Antibody replacements against a SinR-like protein

The surface this antibody Fv covers on its target, a SinR-like protein from Enterobacterales, comprises two helical patches, a short strand and nearby loops, with a mixture of charged and aromatic side chains. All structures and binding outcomes here come from computation, and none from experiment.

Target sequence: MARYIITYDLVNRKDYGPLIERIKKYRKWAHPLESVWIVMTDDSATKIRDDLKNCLDNDDKVLVMKTTQGASWSGLNNNVSEWIKNNPAS

Starting antibody: VH: EVQLVESGGGLVQPGGSLRLSCAASGFTISDYEIHWVRQAPGKGLEWVASIWYGGRLKYYADSVKGRFTISADTSKNTAYLQMNSLRAEDTAVYYCARKTIPPYVSTGDTRYYWGQGTLVTVSS VL: DIQMTQSPSSLSASVGDRVTITCRASQDIDDYLAWYQQKPGKAPKLLIYSATSLESGVPSRFSGSRSGTDFTLTISSLQPEDFATYYCQQTDNAFTSLTFGQGTKVEIK

Numbering is sequential along each chain. Antibody residues are marked VH or VL, and unmarked residues belong to the target. At the outset, CDR-H3 lies along K28, W29 and A30 and reaches N79, V80 and W83. CDR-H2 meets G17, I20, K24, H31 and E34, while the VL loops face E21, K24, K25, R27 and W29. Each design is compared with the parent sequence, meaning the best one so far.

Design 1. Problem: What does VH Y53N do in CDR-H2? Solution: It leaves predicted binding about the same. The tyrosine rests against I20 and H31 and forms a hydrogen bond with H31, whereas the shorter asparagine makes no lasting contact with the target. The ring's contacts therefore appear dispensable, and the parent sequence is retained.

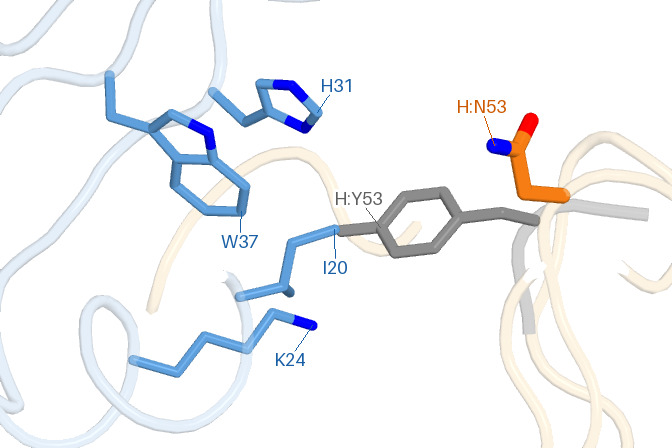
VH Y53N near target I20, K24, H31 and W37, with the old side chain in gray, the new one in orange and target residues in blue. Only one of the repeated predictions is pictured each time, with dashes for its possible hydrogen bonds; the text goes by what most predictions agree on, which may be fewer bonds.

Design 2. Problem: How does VH S106F fare in CDR-H3? Solution: It comes out behind in the prediction and is dropped. The serine fits against K28 and W29, forming hydrogen bonds with W83 and the backbone of R27 and W29, while its own backbone pairs with that of W29. With phenylalanine, the antibody cannot be placed reliably on the target. A bulky ring cannot replace the hydroxyl and probably crowds the strand.

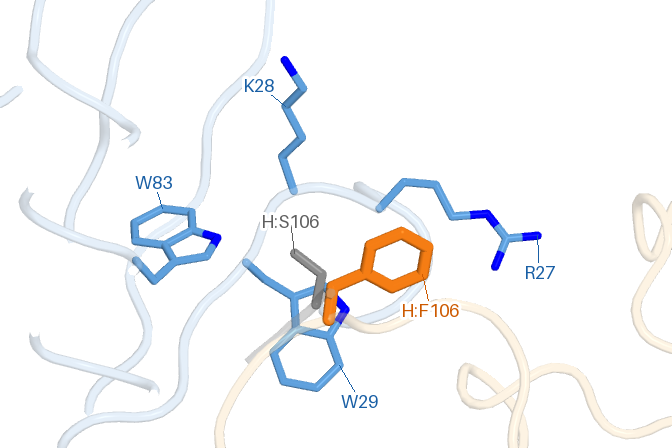
VH S106F with target R27, K28, W29 and W83.

Design 3. Problem: What happens with VH S106L at the same position? Solution: Leucine is expected to hurt greatly and is not kept. No dependable model of the complex emerges to succeed the serine's hydrogen-bonded arrangement. Both leucine and phenylalanine are larger and nonpolar, so size, loss of the hydroxyl or both could be responsible.

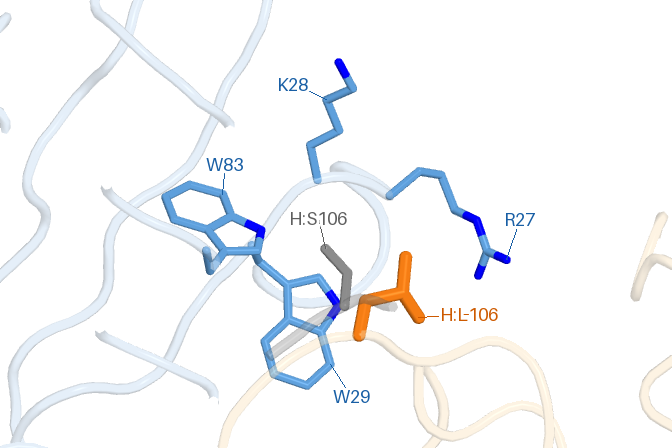
VH S106L with target R27, K28, W29 and W83.

Design 4. Problem: What is the effect of VL N93W in CDR-L3? Solution: The prediction is essentially unchanged. Asparagine lies against W29, and tryptophan does the same. The larger aromatic surface seems to fit without adding anything useful, so the parent sequence stands.

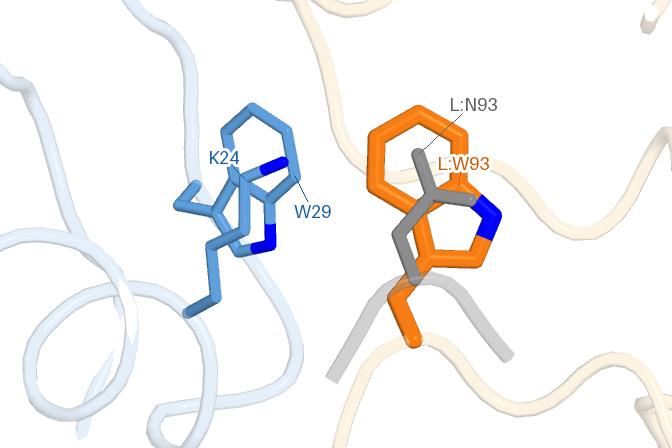
VL N93W with target K24 and W29.

Design 5. Problem: How does VL N93P compare? Solution: It comes out ahead in the prediction and becomes the parent sequence. Proline gives up the contact with W29 and only grazes K24. Elsewhere, VL D92 gains a salt bridge to K25 and VH R56 settles against E34, while VL D28 loses its backbone hydrogen bond to R27. The benefit may lie in how the loop presents its neighbouring aspartate, since proline itself contributes so little contact.

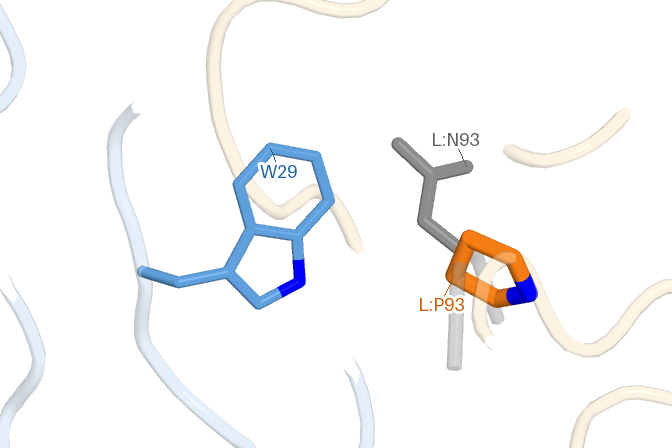
VL N93P with target W29.

Design 6. Problem: What follows from VH V105E in CDR-H3? Solution: The design falls far behind in the prediction and is discarded. Valine nestles among A30, N79, V80 and W83, a largely hydrophobic patch. With glutamate, the modelled binding arrangement becomes uncertain. A likely reason is the cost of taking a carboxylate out of water where no positive partner awaits it.

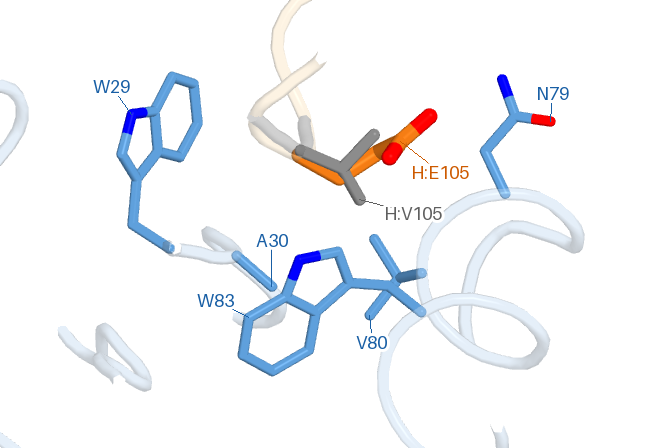
VH V105E with target W29, A30, N79, V80 and W83.

Design 7. Problem: What does VL P93E change? Solution: Predicted binding stays about level, and proline remains. In place of proline's faint contact with K24, glutamate makes a backbone hydrogen bond to that residue and leans on W29. VH W52 gains contact with I20, but VH S106 loses its bond to W83, and positively charged VH K99 comes close to the like charge of K24. These shifts may cancel. Because glutamate does about as well, proline's rigidity is unlikely to be essential.

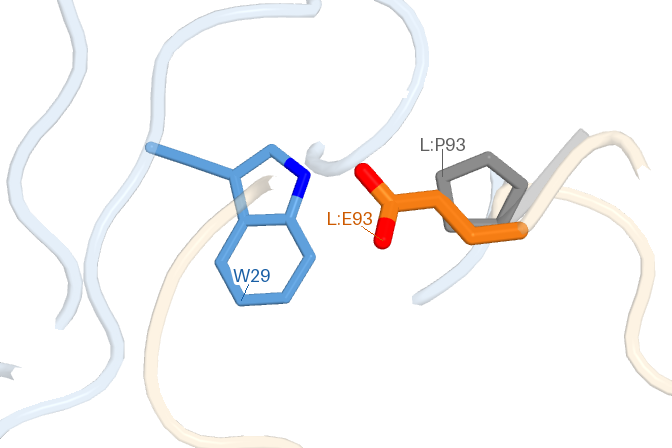
VL P93E with target W29.

Design 8. Problem: How does VL D28L fare in CDR-L1? Solution: It is expected to make little difference and is not adopted. The aspartate now has a backbone hydrogen bond to K25, which leucine exchanges for a glancing contact. Neither that bond nor the negative charge seems important here.

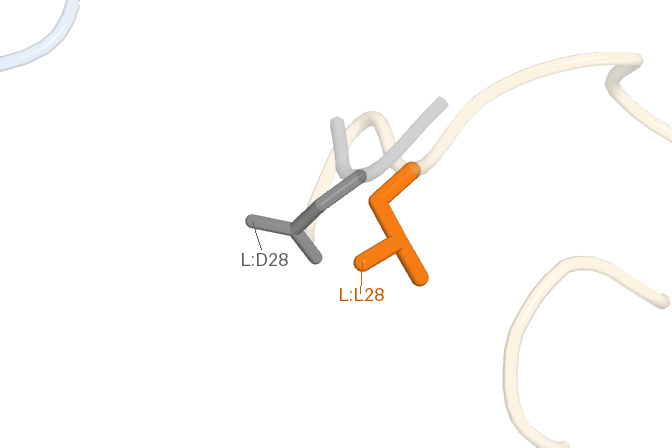
VL D28L, with no target residue near enough to be drawn.

Design 9. Problem: What about VL D30V in the same loop? Solution: The prediction hardly moves, so the aspartate stays. Its salt bridge to R27 gives way to a light touch from valine. Exposed salt bridges often contribute little because water competes for both charges, which may explain this tolerance.

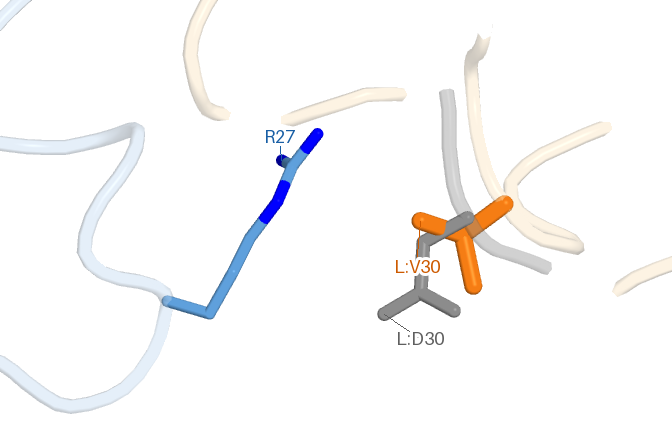
VL D30V with target R27.

Design 10. Problem: How does VH S106L behave now that the parent sequence carries VL N93P? Solution: It is again expected to hurt greatly and is set aside. Serine still sits against K28 and W29, with hydrogen bonds to the W29 backbone and to W83, while leucine again leaves the complex without a trustworthy model. The preference for serine holds in both backgrounds.

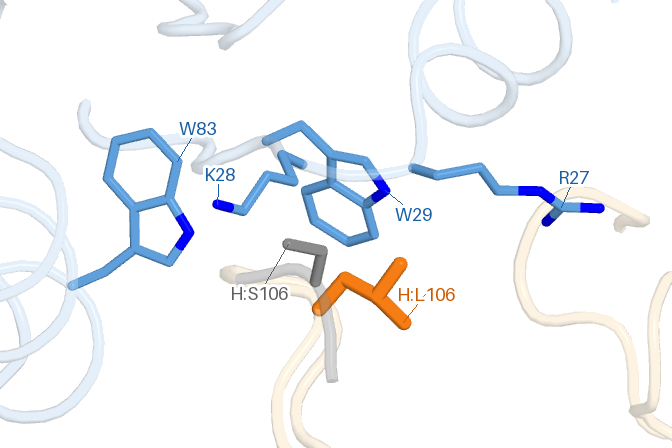
VH S106L with target R27, K28, W29 and W83.

Design 11. Problem: What is the result of VL A94N in CDR-L3? Solution: It lands far behind in the prediction and is not carried forward. Alanine tucks against K24 and K25. Asparagine instead contacts R27 and forms a hydrogen bond with W29, while VL D92 loses its salt bridge to K25 and VL T96 loses its hydrogen bond and packing with E21. The larger polar side chain probably displaces the loop from the helix, costing more than the new bond supplies.

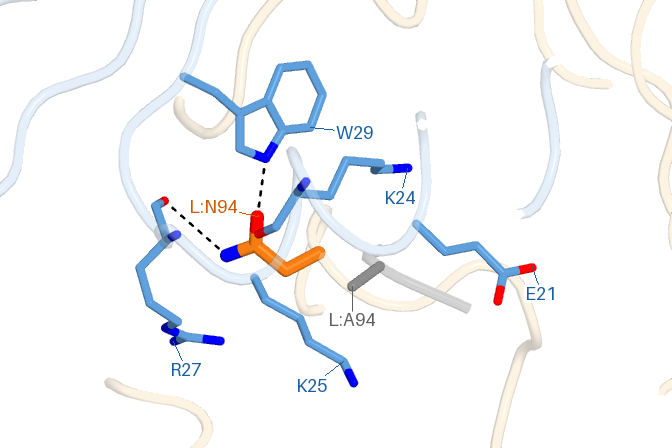
VL A94N with target E21, K24, K25, R27 and W29.

Design 12. Problem: What does VL D28Q do? Solution: It is about neutral in the prediction, and the parent sequence is unchanged. Glutamine preserves the aspartate's backbone hydrogen bond to K25. Together with the leucine result, this suggests that side-chain identity matters little at this position.

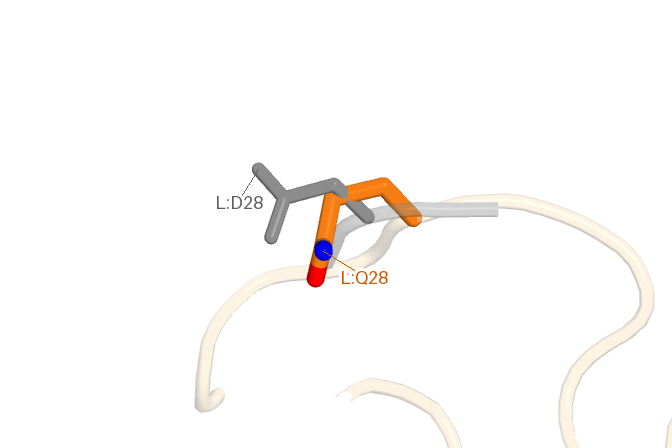
VL D28Q, with no target residue near enough to be drawn.

Design 13. Problem: How does VH Y53T compare? Solution: Threonine is expected to help and joins VL N93P in the parent sequence. Tyrosine's packing and hydrogen bond with H31 disappear, and threonine has no persistent target contact. VH W52 now meets H31, although VH R56 loses its packing against E34 and VH S106 its bond to W83. Simply removing the ring is an incomplete explanation, since asparagine was neutral in the earlier background. Threonine's branched shape may help position VH W52, but the contacts do not settle this.

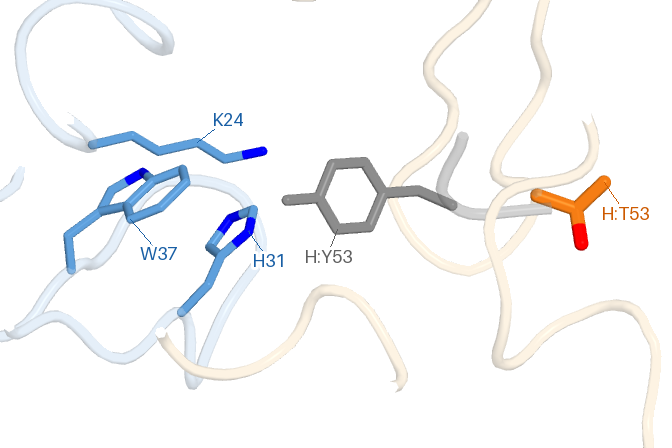
VH Y53T with target K24, H31 and W37.

Design 14. Problem: What is the effect of VH K99N in CDR-H3? Solution: The design moves ahead in the prediction and becomes the parent sequence. Neither lysine nor asparagine holds a contact with the target, so direct interactions do not explain the gain. Removing a positive charge may ease repulsion from the basic target surface, a possibility suggested by the approach of VH K99 to K24 in design 7.

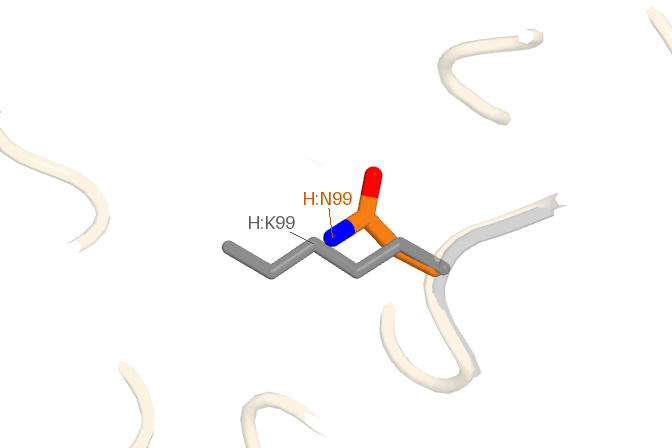
VH K99N, with no target residue near enough to be drawn.

Design 15. Problem: What does VL F95Y do in CDR-L3? Solution: Predicted binding is much the same, and phenylalanine is kept. It only brushes E21 and K25, whereas tyrosine rests against K25 and forms a hydrogen bond with it. Meanwhile VL Y32 loses contact with R27, which may offset the new bond.

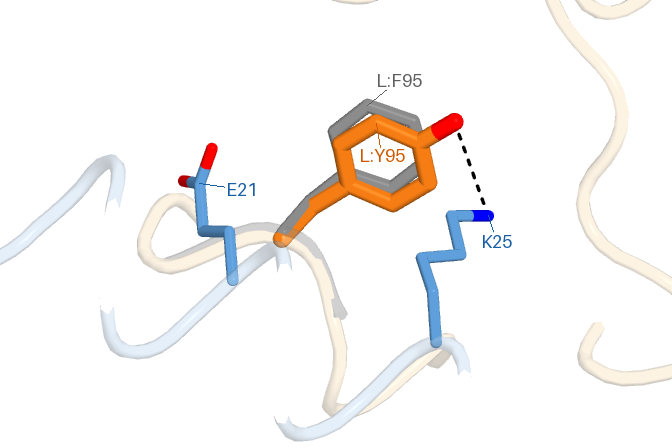
VL F95Y with target E21 and K25.

Design 16. Problem: How does VH Y104F fare in CDR-H3? Solution: It is expected to hurt, so tyrosine stays. Both residues pair with H31 backbone to backbone and lie against N77 and V80. VL Y32 loses contact with R27, but that also happens in the neutral design 15, so the contacts leave the decline unexplained. The hydroxyl may suit the polar surroundings of N77.

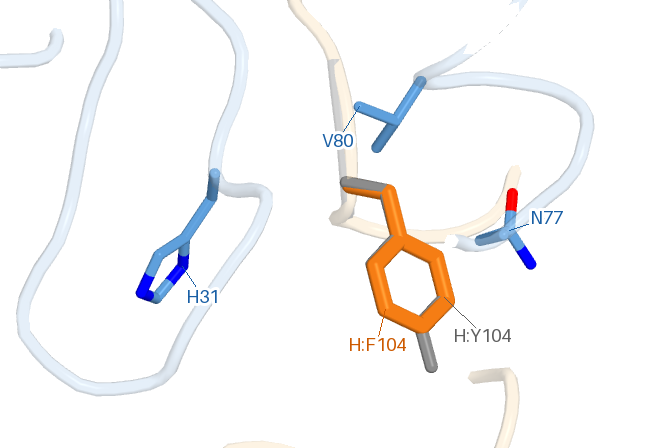
VH Y104F with target H31, N77 and V80.

The best design overall is design 14, carrying VH Y53T + VH K99N + VL N93P. It comes out far ahead of the starting antibody in the prediction, and its interface is modelled with confidence.

Final antibody: VH: EVQLVESGGGLVQPGGSLRLSCAASGFTISDYEIHWVRQAPGKGLEWVASIWTGGRLKYYADSVKGRFTISADTSKNTAYLQMNSLRAEDTAVYYCARNTIPPYVSTGDTRYYWGQGTLVTVSS VL: DIQMTQSPSSLSASVGDRVTITCRASQDIDDYLAWYQQKPGKAPKLLIYSATSLESGVPSRFSGSRSGTDFTLTISSLQPEDFATYYCQQTDPAFTSLTFGQGTKVEIK

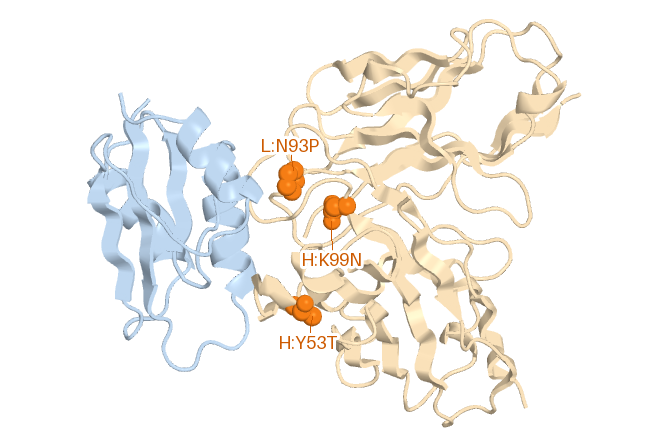
The whole final complex, with the target in pale blue, the antibody in pale orange and side chains that differ from the start as orange spheres.

The predictions favor an interface centred on CDR-H3: tyrosine at VH 104 beside H31, N77 and V80, a compact hydrophobic valine at VH 105 against A30, V80 and W83, and a small hydrogen-bonding serine at VH 106 along the W29 strand. In CDR-L3 they favor a small alanine at VL 94 against K24 and K25, flanked by VL D92 bridging to K25 and R27 and VL T96 bonding to E21, although those flanking residues are never replaced. Around this core, they prefer threonine at VH 53, neutral asparagine at VH 99 and proline at VL 93, where glutamate does about as well. VL 28, VL 30 and VL 95 tolerate the replacements tried. The changes to avoid for predicted binding are bulky nonpolar side chains at VH 106, a negative charge at VH 105, a larger polar residue such as asparagine at VL 94, and removal of the VH Y104 hydroxyl.